Biochemist: The target is an unclassified Brachyspira protein, possibly a single domain of it: MDLVTKYLDDHKIDFNILTESIITIWHNDTFFEILKDDTKYIIKTCNEELDFKVLETSFDVGNLIFKLAKILNYPI

The starting binder is a nanobody: QLQLVESGGGLVQAGGSLRLSCTASGSTNEMGWFRQGPGKEREFVAVIVIRVGRMYYVDSVKGRFTISRDNAKNTLYLQMNSLKSEDTAVYYCAALIRRNEYFDYWGKGTRVTVSS

Folding the sequences together gives this model.
Amino acid sequence: MDLVTKYLDDHKIDFNILTESIITIWHNDTFFEILKDDTKYIIKTCNEELDFKVLETSFDVGNLIFKLAKILNYPI
Amino acid sequence: QLQLVESGGGLVQAGGSLRLSCTASGSTNEMGWFRQGPGKEREFVAVIVIRVGRMYYVDSVKGRFTISRDNAKNTLYLQMNSLKSEDTAVYYCAALIRRNEYFDYWGKGTRVTVSS
């Protein structure tokens, strides 16, 4: 998760670290969450009715950052 | 600075219920409950992201514990049902005020003891 938070901080994207396995992100008034378990990372978002959906699943941090950059419309 | 005061801890039999309260002296963005059992590291129990109403729970308490907040009273609650001896711990209220931070404000804790 350290590489993810460094990426977000480098681009001045608002985030909070809630636990070692949960990062929350606010970008352009949209809420995202990154969830980590033993095997994978999941990026979710919600709509205004708080219906959460999976946007991406990644099995390594490099692929996660690539997918996150695409979602947030930011360069790597 | 922000003050967090917990209450509601005590001794309860397994299968019982307790409700913890935490009163904050000001507004917060995220609040949560953490616990530290005997000889263990502090662990995450439940967190609420107040702006969107998103709640997170550690797997061991899902379906048994419910986090909630009364915004008018600046009070965070943890309803603990179906308590187990493994839930014995000091429970801490925690809060996040600043962006891009870890939980940086902590109450003194309230002790919960679950007897079998």

How does it sit on the target?

Structural biologist: It lies mainly against strands. Binder Y56 covers target L18, I22, T24 and E33, binder V49 and V52 meet target F31, and the loop around binder N100 runs along target D14 to I17. Numbering is sequential along each chain, without an antibody scheme. All structures and binding effects here are computed estimates, untested by experiment.

Biochemist: Do V49P, V52L and L96V together make the nanobody bind better?

Structural biologist: No, predicted binding is far worse. In the start, these valines touch target F31, L50 and N16, but the mutant has no reliable placement. Proline may distort the binder's strand, though its effect can't be separated from the others.

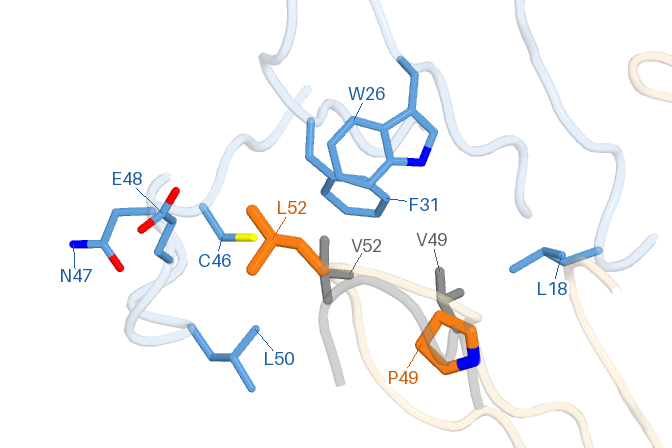
V52L and V49P near target W26, F31 and L50, with old side chains gray, new ones orange and target residues blue. Only one of the repeated predictions is pictured each time, with dashes for its possible hydrogen bonds; the discussion ignores those that don't recur across predictions.

Biochemist: Does combining R51G, R54S and Y56L weaken or strengthen the grip?

Structural biologist: It greatly weakens the modelled grip, and no convincing pose emerges. The replacements remove an arginine lying against target W26, another paired with target E33, and the broadly packed tyrosine. That is probably too much contact to lose.

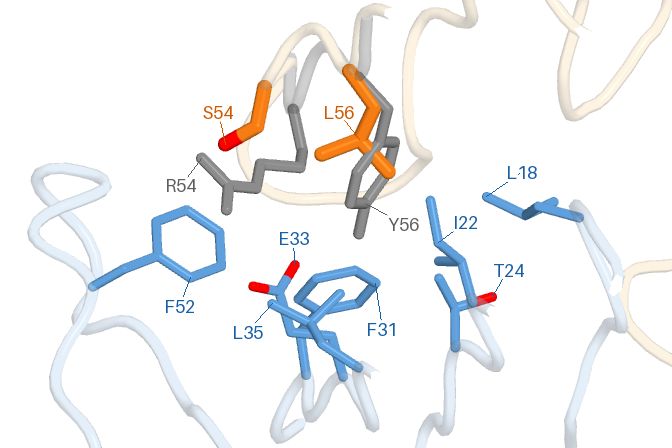
Y56L and R54S, laid onto the earlier pose, near target L18, E33 and F52.

Biochemist: Does the mutant with E30R, Y56N and R99S hold on more tightly?

Structural biologist: Seemingly not; its predicted hold is far looser and its position uncertain. The original side chains hydrogen-bond to target N16 and E33 and form a salt bridge with target D14, respectively. Any of those losses could matter.

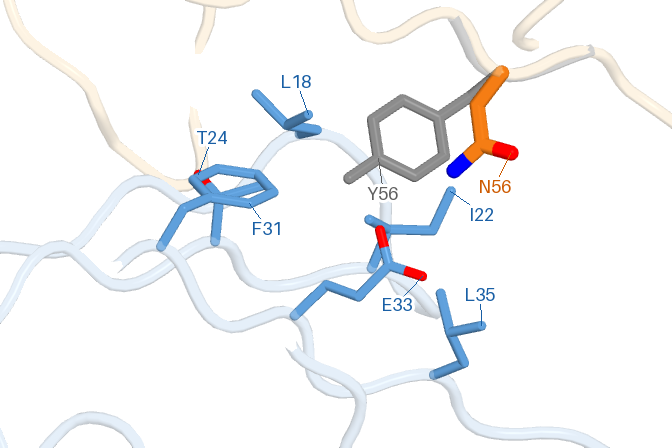
Y56N, laid onto the earlier pose, near target L18, I22, T24 and E33.

Biochemist: Does R54L alone improve binding?

Structural biologist: No, computed binding falls sharply, with no dependable pose. Binder R54 rests on target F52 and pairs with target E33. Leucine can't supply that charge, which seems valuable despite the positive target K44 nearby.

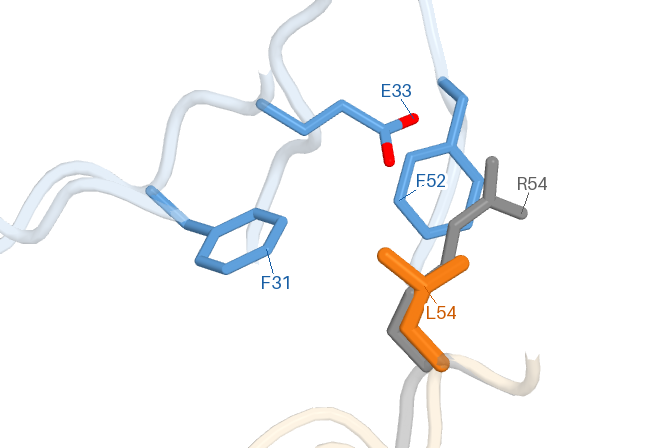
R54L beside target F31, E33 and F52.

Biochemist: Which way does Y102R move the grip?

Structural biologist: It strengthens the predicted grip, so this mutant replaces the start as the parent sequence, the one we build on. Both side chains lean on target I17, and the contacts don't explain the gain.

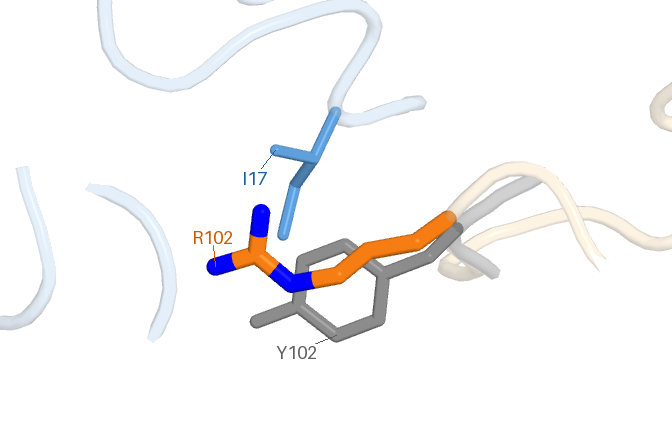
Y102R beside target I17.

Biochemist: Is the hold tighter with E30D and V52I?

Structural biologist: Much tighter in the model, and both enter the parent sequence. D30 keeps target L18 but loses the hydrogen bond to target N16. I52 meets target W26, F31 and L50, as valine does in the preceding parent, and its extra carbon may fill that hydrophobic patch better. Binder R54 also gains target F31.

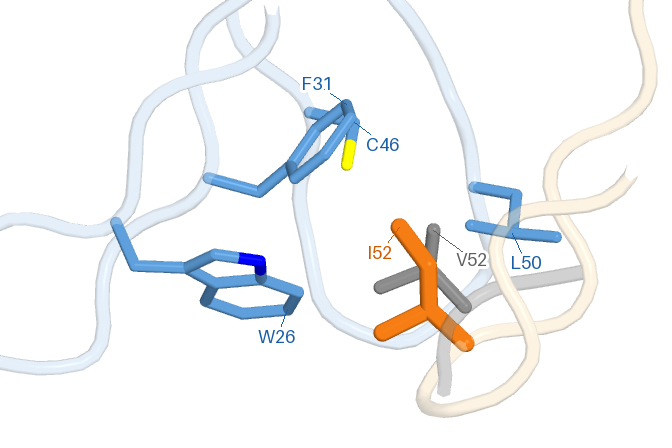
V52I among target W26, F31, C46 and L50.

Biochemist: Does going back with D30E give better binding?

Structural biologist: No, it is predicted to bind worse. The hydrogen bond to target N16 returns, but binder R54 loses target F31 and binder Y56 loses target T24. In this background, the shorter acid apparently allows better packing elsewhere.

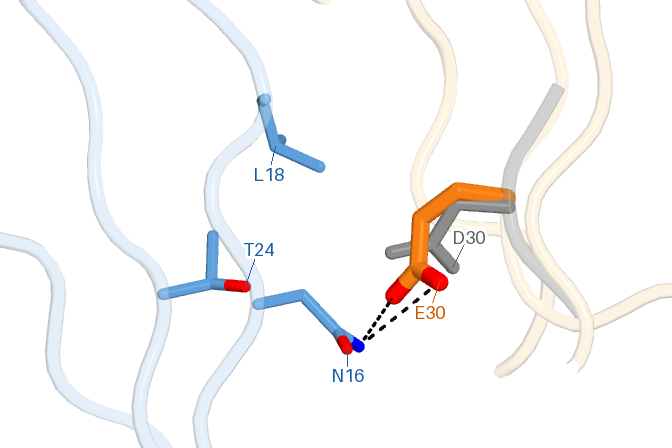
D30E near target N16, L18 and T24.

Biochemist: Do D30Q, I52R and N100T strengthen or weaken the grip?

Structural biologist: They weaken it severely in the prediction, leaving no trustworthy pose. Arginine brings charge to a hydrophobic patch, and threonine may not reproduce binder N100's side-chain hydrogen bond to the backbone of target F15. Neither explanation is isolated here.

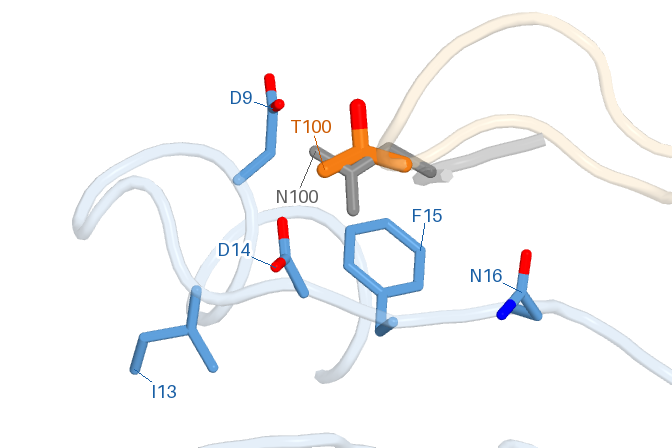
N100T near target D9, F15 and N16.

Biochemist: Does the E101S mutant cling more tightly?

Structural biologist: Seemingly not; the expected grip stays similar, and the parent sequence keeps E101. Either residue bonds to target I17 backbone to backbone, which plausibly makes the side chain unimportant.

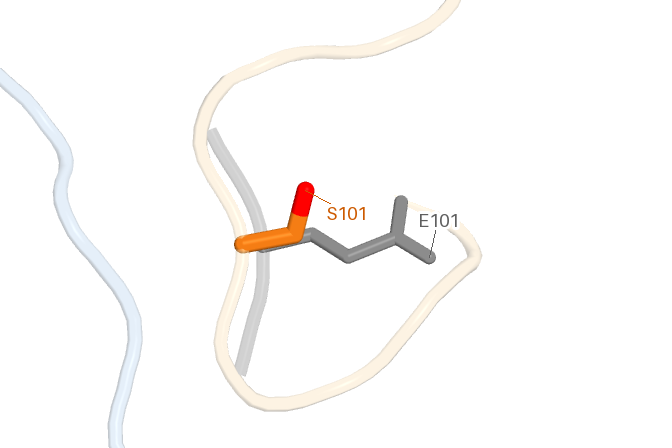
E101S, with no target residue close enough to be drawn.

Biochemist: Do V49I, R99Y and N100D raise affinity?

Structural biologist: No, predicted affinity drops steeply. I49 still meets target F31, while Y99 trades the salt bridge with target D14 for packing there and on target F15 and W26, plus a hydrogen bond to W26. D100 only grazes target F15 and loses the hydrogen bonds to target F15 and N16. Binder E101 takes over the F15 pairing, suggesting an unfavorable shift of the loop.

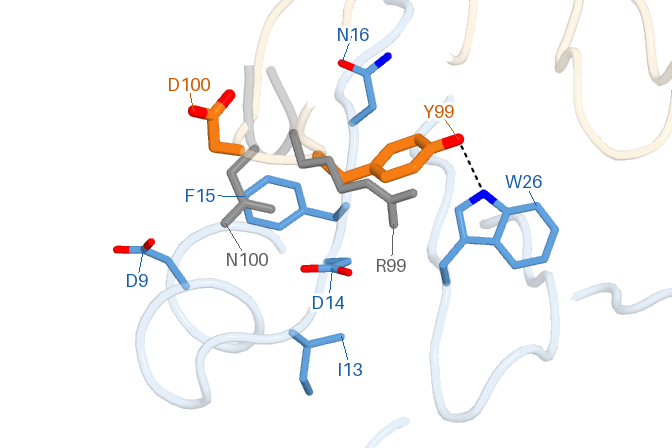
R99Y and N100D near target D14, F15, N16 and W26.

Biochemist: What does I52W do to the grip?

Structural biologist: It weakens the computed grip greatly. Tryptophan keeps target W26 and F31 but loses target L50. The patch seems to suit a compact, branched side chain better than a bulky ring.

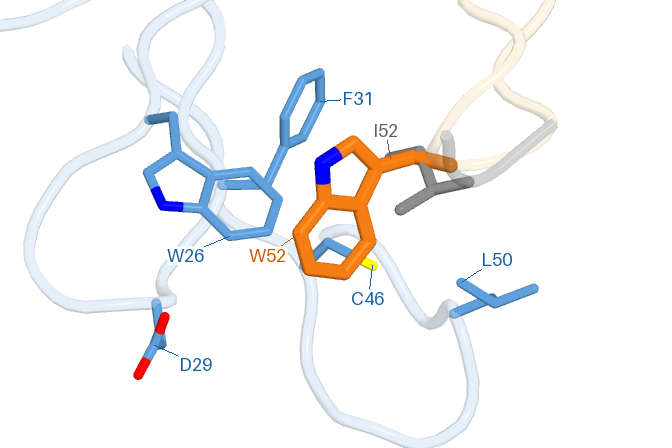
I52W near target W26, F31 and L50.

Biochemist: Does the mutant with N100R and F103W hold more firmly?

Structural biologist: Seemingly not; its modelled hold loosens. R100 gains a salt bridge with target D9, and W103 a hydrogen bond to the backbone of target L18. However, R100 approaches the positive target K12 and lacks asparagine's side-chain bond to target F15, while binder E101 loses its pairing with target I17. Those costs may outweigh the gains.

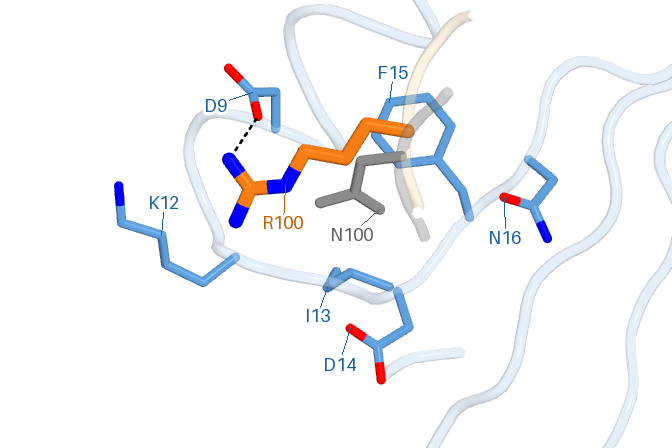
N100R near target D9, K12 and F15.

Biochemist: Does binding improve with D30E, L96I and R99Y?

Structural biologist: Yes, predicted binding goes up, and all three join the parent sequence. E30 hydrogen-bonds to target N16 and T24, I96 stays against target N16, and Y99 spans target D14 and W26 without the old salt bridge. Binder I52 loses target L50, but the loop gains hydrogen bonds to target N16 and D9. Since D30E alone is unfavorable, context seems to matter, and no single replacement earns the credit.

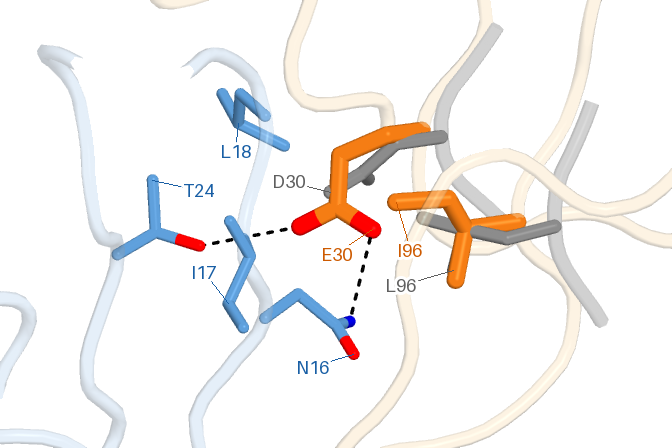
D30E and L96I near target N16, L18 and T24.

Biochemist: Is the grip weaker or stronger with R51S, I52T and I96T?

Structural biologist: Far weaker by prediction, with no settled pose. In the parent sequence, R51 pairs with target D29, R51 and I52 touch target W26, and I96 meets target N16. Smaller polar side chains probably cover those surfaces poorly.

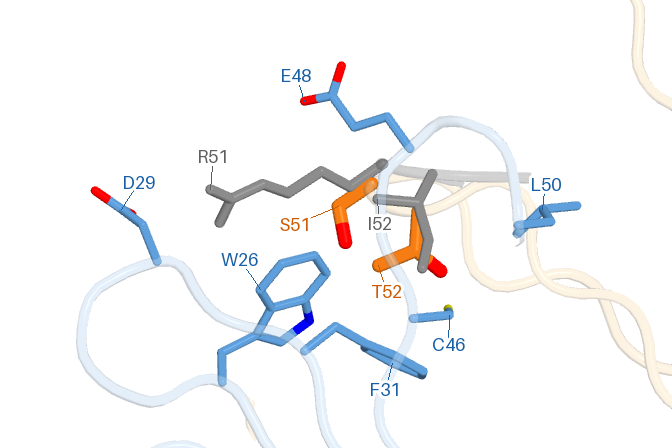
I52T and R51S, laid onto the earlier pose, near target W26, D29 and F31.

Biochemist: Does the Y99N mutant hold on more tightly?

Structural biologist: Seemingly not; the predicted grip loosens. Asparagine hydrogen-bonds to target D14 but doesn't reach target W26. Hydrogen bonds from elsewhere in the binder to target T24, N16 and D9 also disappear, so the ring may help position its surroundings.

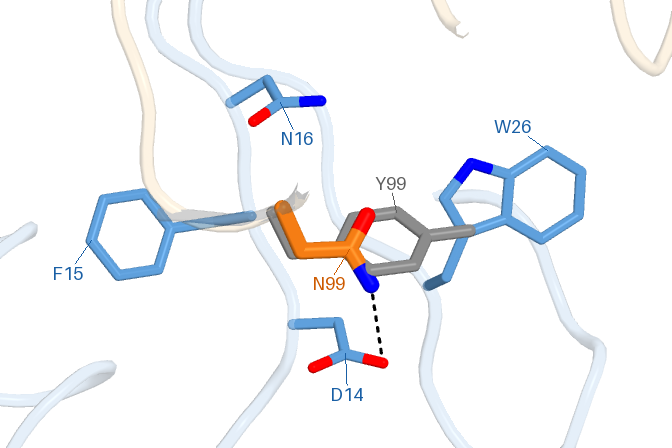
Y99N near target D14 and W26.

Biochemist: Does Y99L make it bind better?

Structural biologist: No, it is expected to bind worse. Leucine touches target D14 but also misses target W26, and the same hydrogen bonds go. Hydrophobicity alone apparently can't substitute for tyrosine's reach and flat ring.

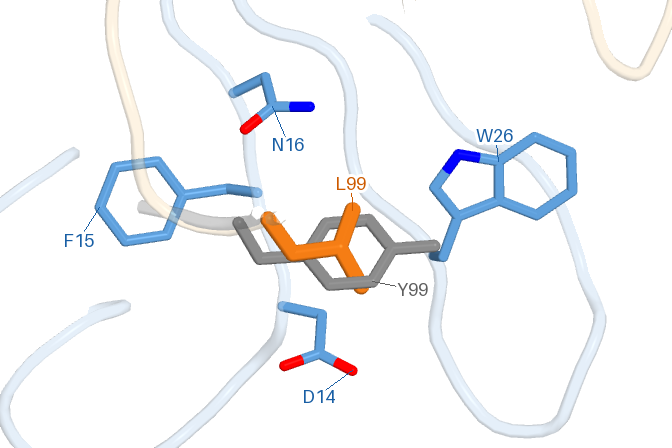
Y99L near target D14 and W26.

Biochemist: Do E30D, I52V and R102E loosen or tighten the grip?

Structural biologist: They loosen the modelled grip a great deal. D30 loses the bond to target T24, V52 keeps the aromatic contacts and adds target L50, and E102 scarcely reaches target I17. The charge reversal may contribute, but the shortened side chains could too.

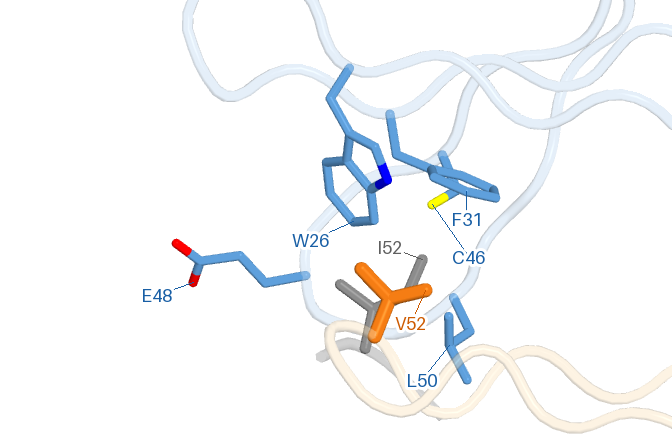
I52V near target W26, F31 and L50.

Biochemist: Is the Y56V mutant a tighter binder?

Structural biologist: Seemingly not; its predicted hold is far weaker. Valine retains only target I22, giving up target L18, T24 and the hydrogen bond to target E33. Tyrosine's broad ring and polar tip appear well matched to this mixed surface.

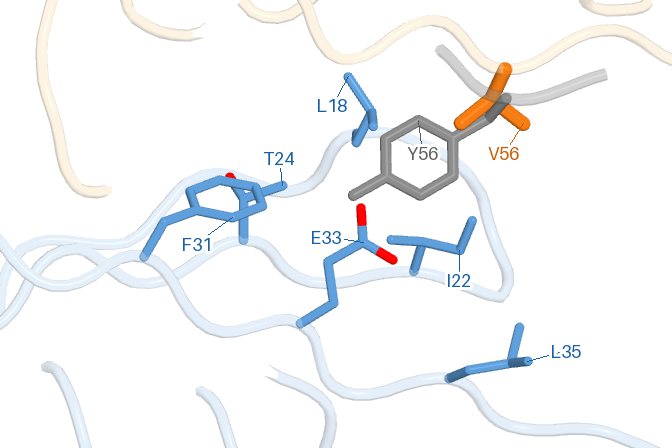
Y56V near target L18, I22, T24 and E33.

Biochemist: Does R51N improve binding?

Structural biologist: No, computed binding declines. Asparagine still touches target W26, but the salt bridge with target D29 is gone, which is the likely cost.

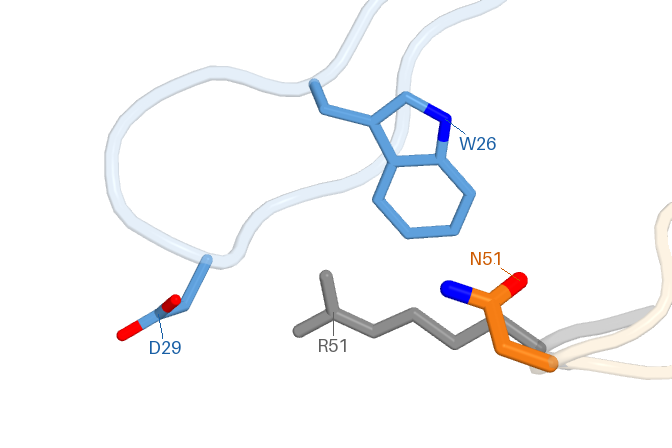
R51N beside target W26 and D29.

Biochemist: Which sequence ranks highest overall?

Structural biologist: The current parent sequence, predicted to bind far better than the start, with a confidently modelled interface. It carries V52I, L96I, R99Y and Y102R, with position 30 back at glutamate: QLQLVESGGGLVQAGGSLRLSCTASGSTNEMGWFRQGPGKEREFVAVIVIRIGRMYYVDSVKGRFTISRDNAKNTLYLQMNSLKSEDTAVYYCAAIIRYNERFDYWGKGTRVTVSS

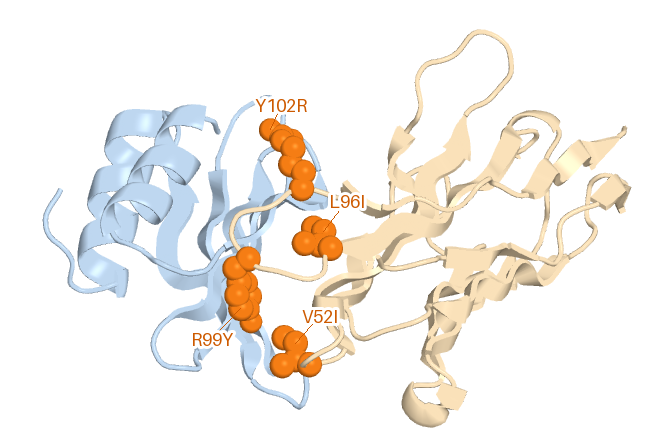
The whole final complex, with the target pale blue, the binder pale orange and side chains that differ from the start as orange spheres.

Biochemist: What does this target want from a binder?

Structural biologist: The predictions favor close packing across its strands, supported by charge pairs. On the binder, that means tyrosine at 56 to cover target L18, I22 and T24 and bond to target E33, with arginines at 54 and 51 for target E33 and D29. Position 52 suits a compact hydrophobic residue such as isoleucine against target W26 and F31, and position 99 suits tyrosine reaching target W26.

They also favor a loop that pairs with the backbone of target F15 to I17, keeping asparagine at binder position 100. Position 101 tolerates serine, and arginine outranks tyrosine at 102. The leading designs have an acid at 30, whose preferred length may depend on its neighbors.

The models argue against a bulky ring at 52, smaller side chains at 56 or 99, and removing the positive charge at 51 or 54. They also caution against adding contacts at the expense of the loop's backbone pairing.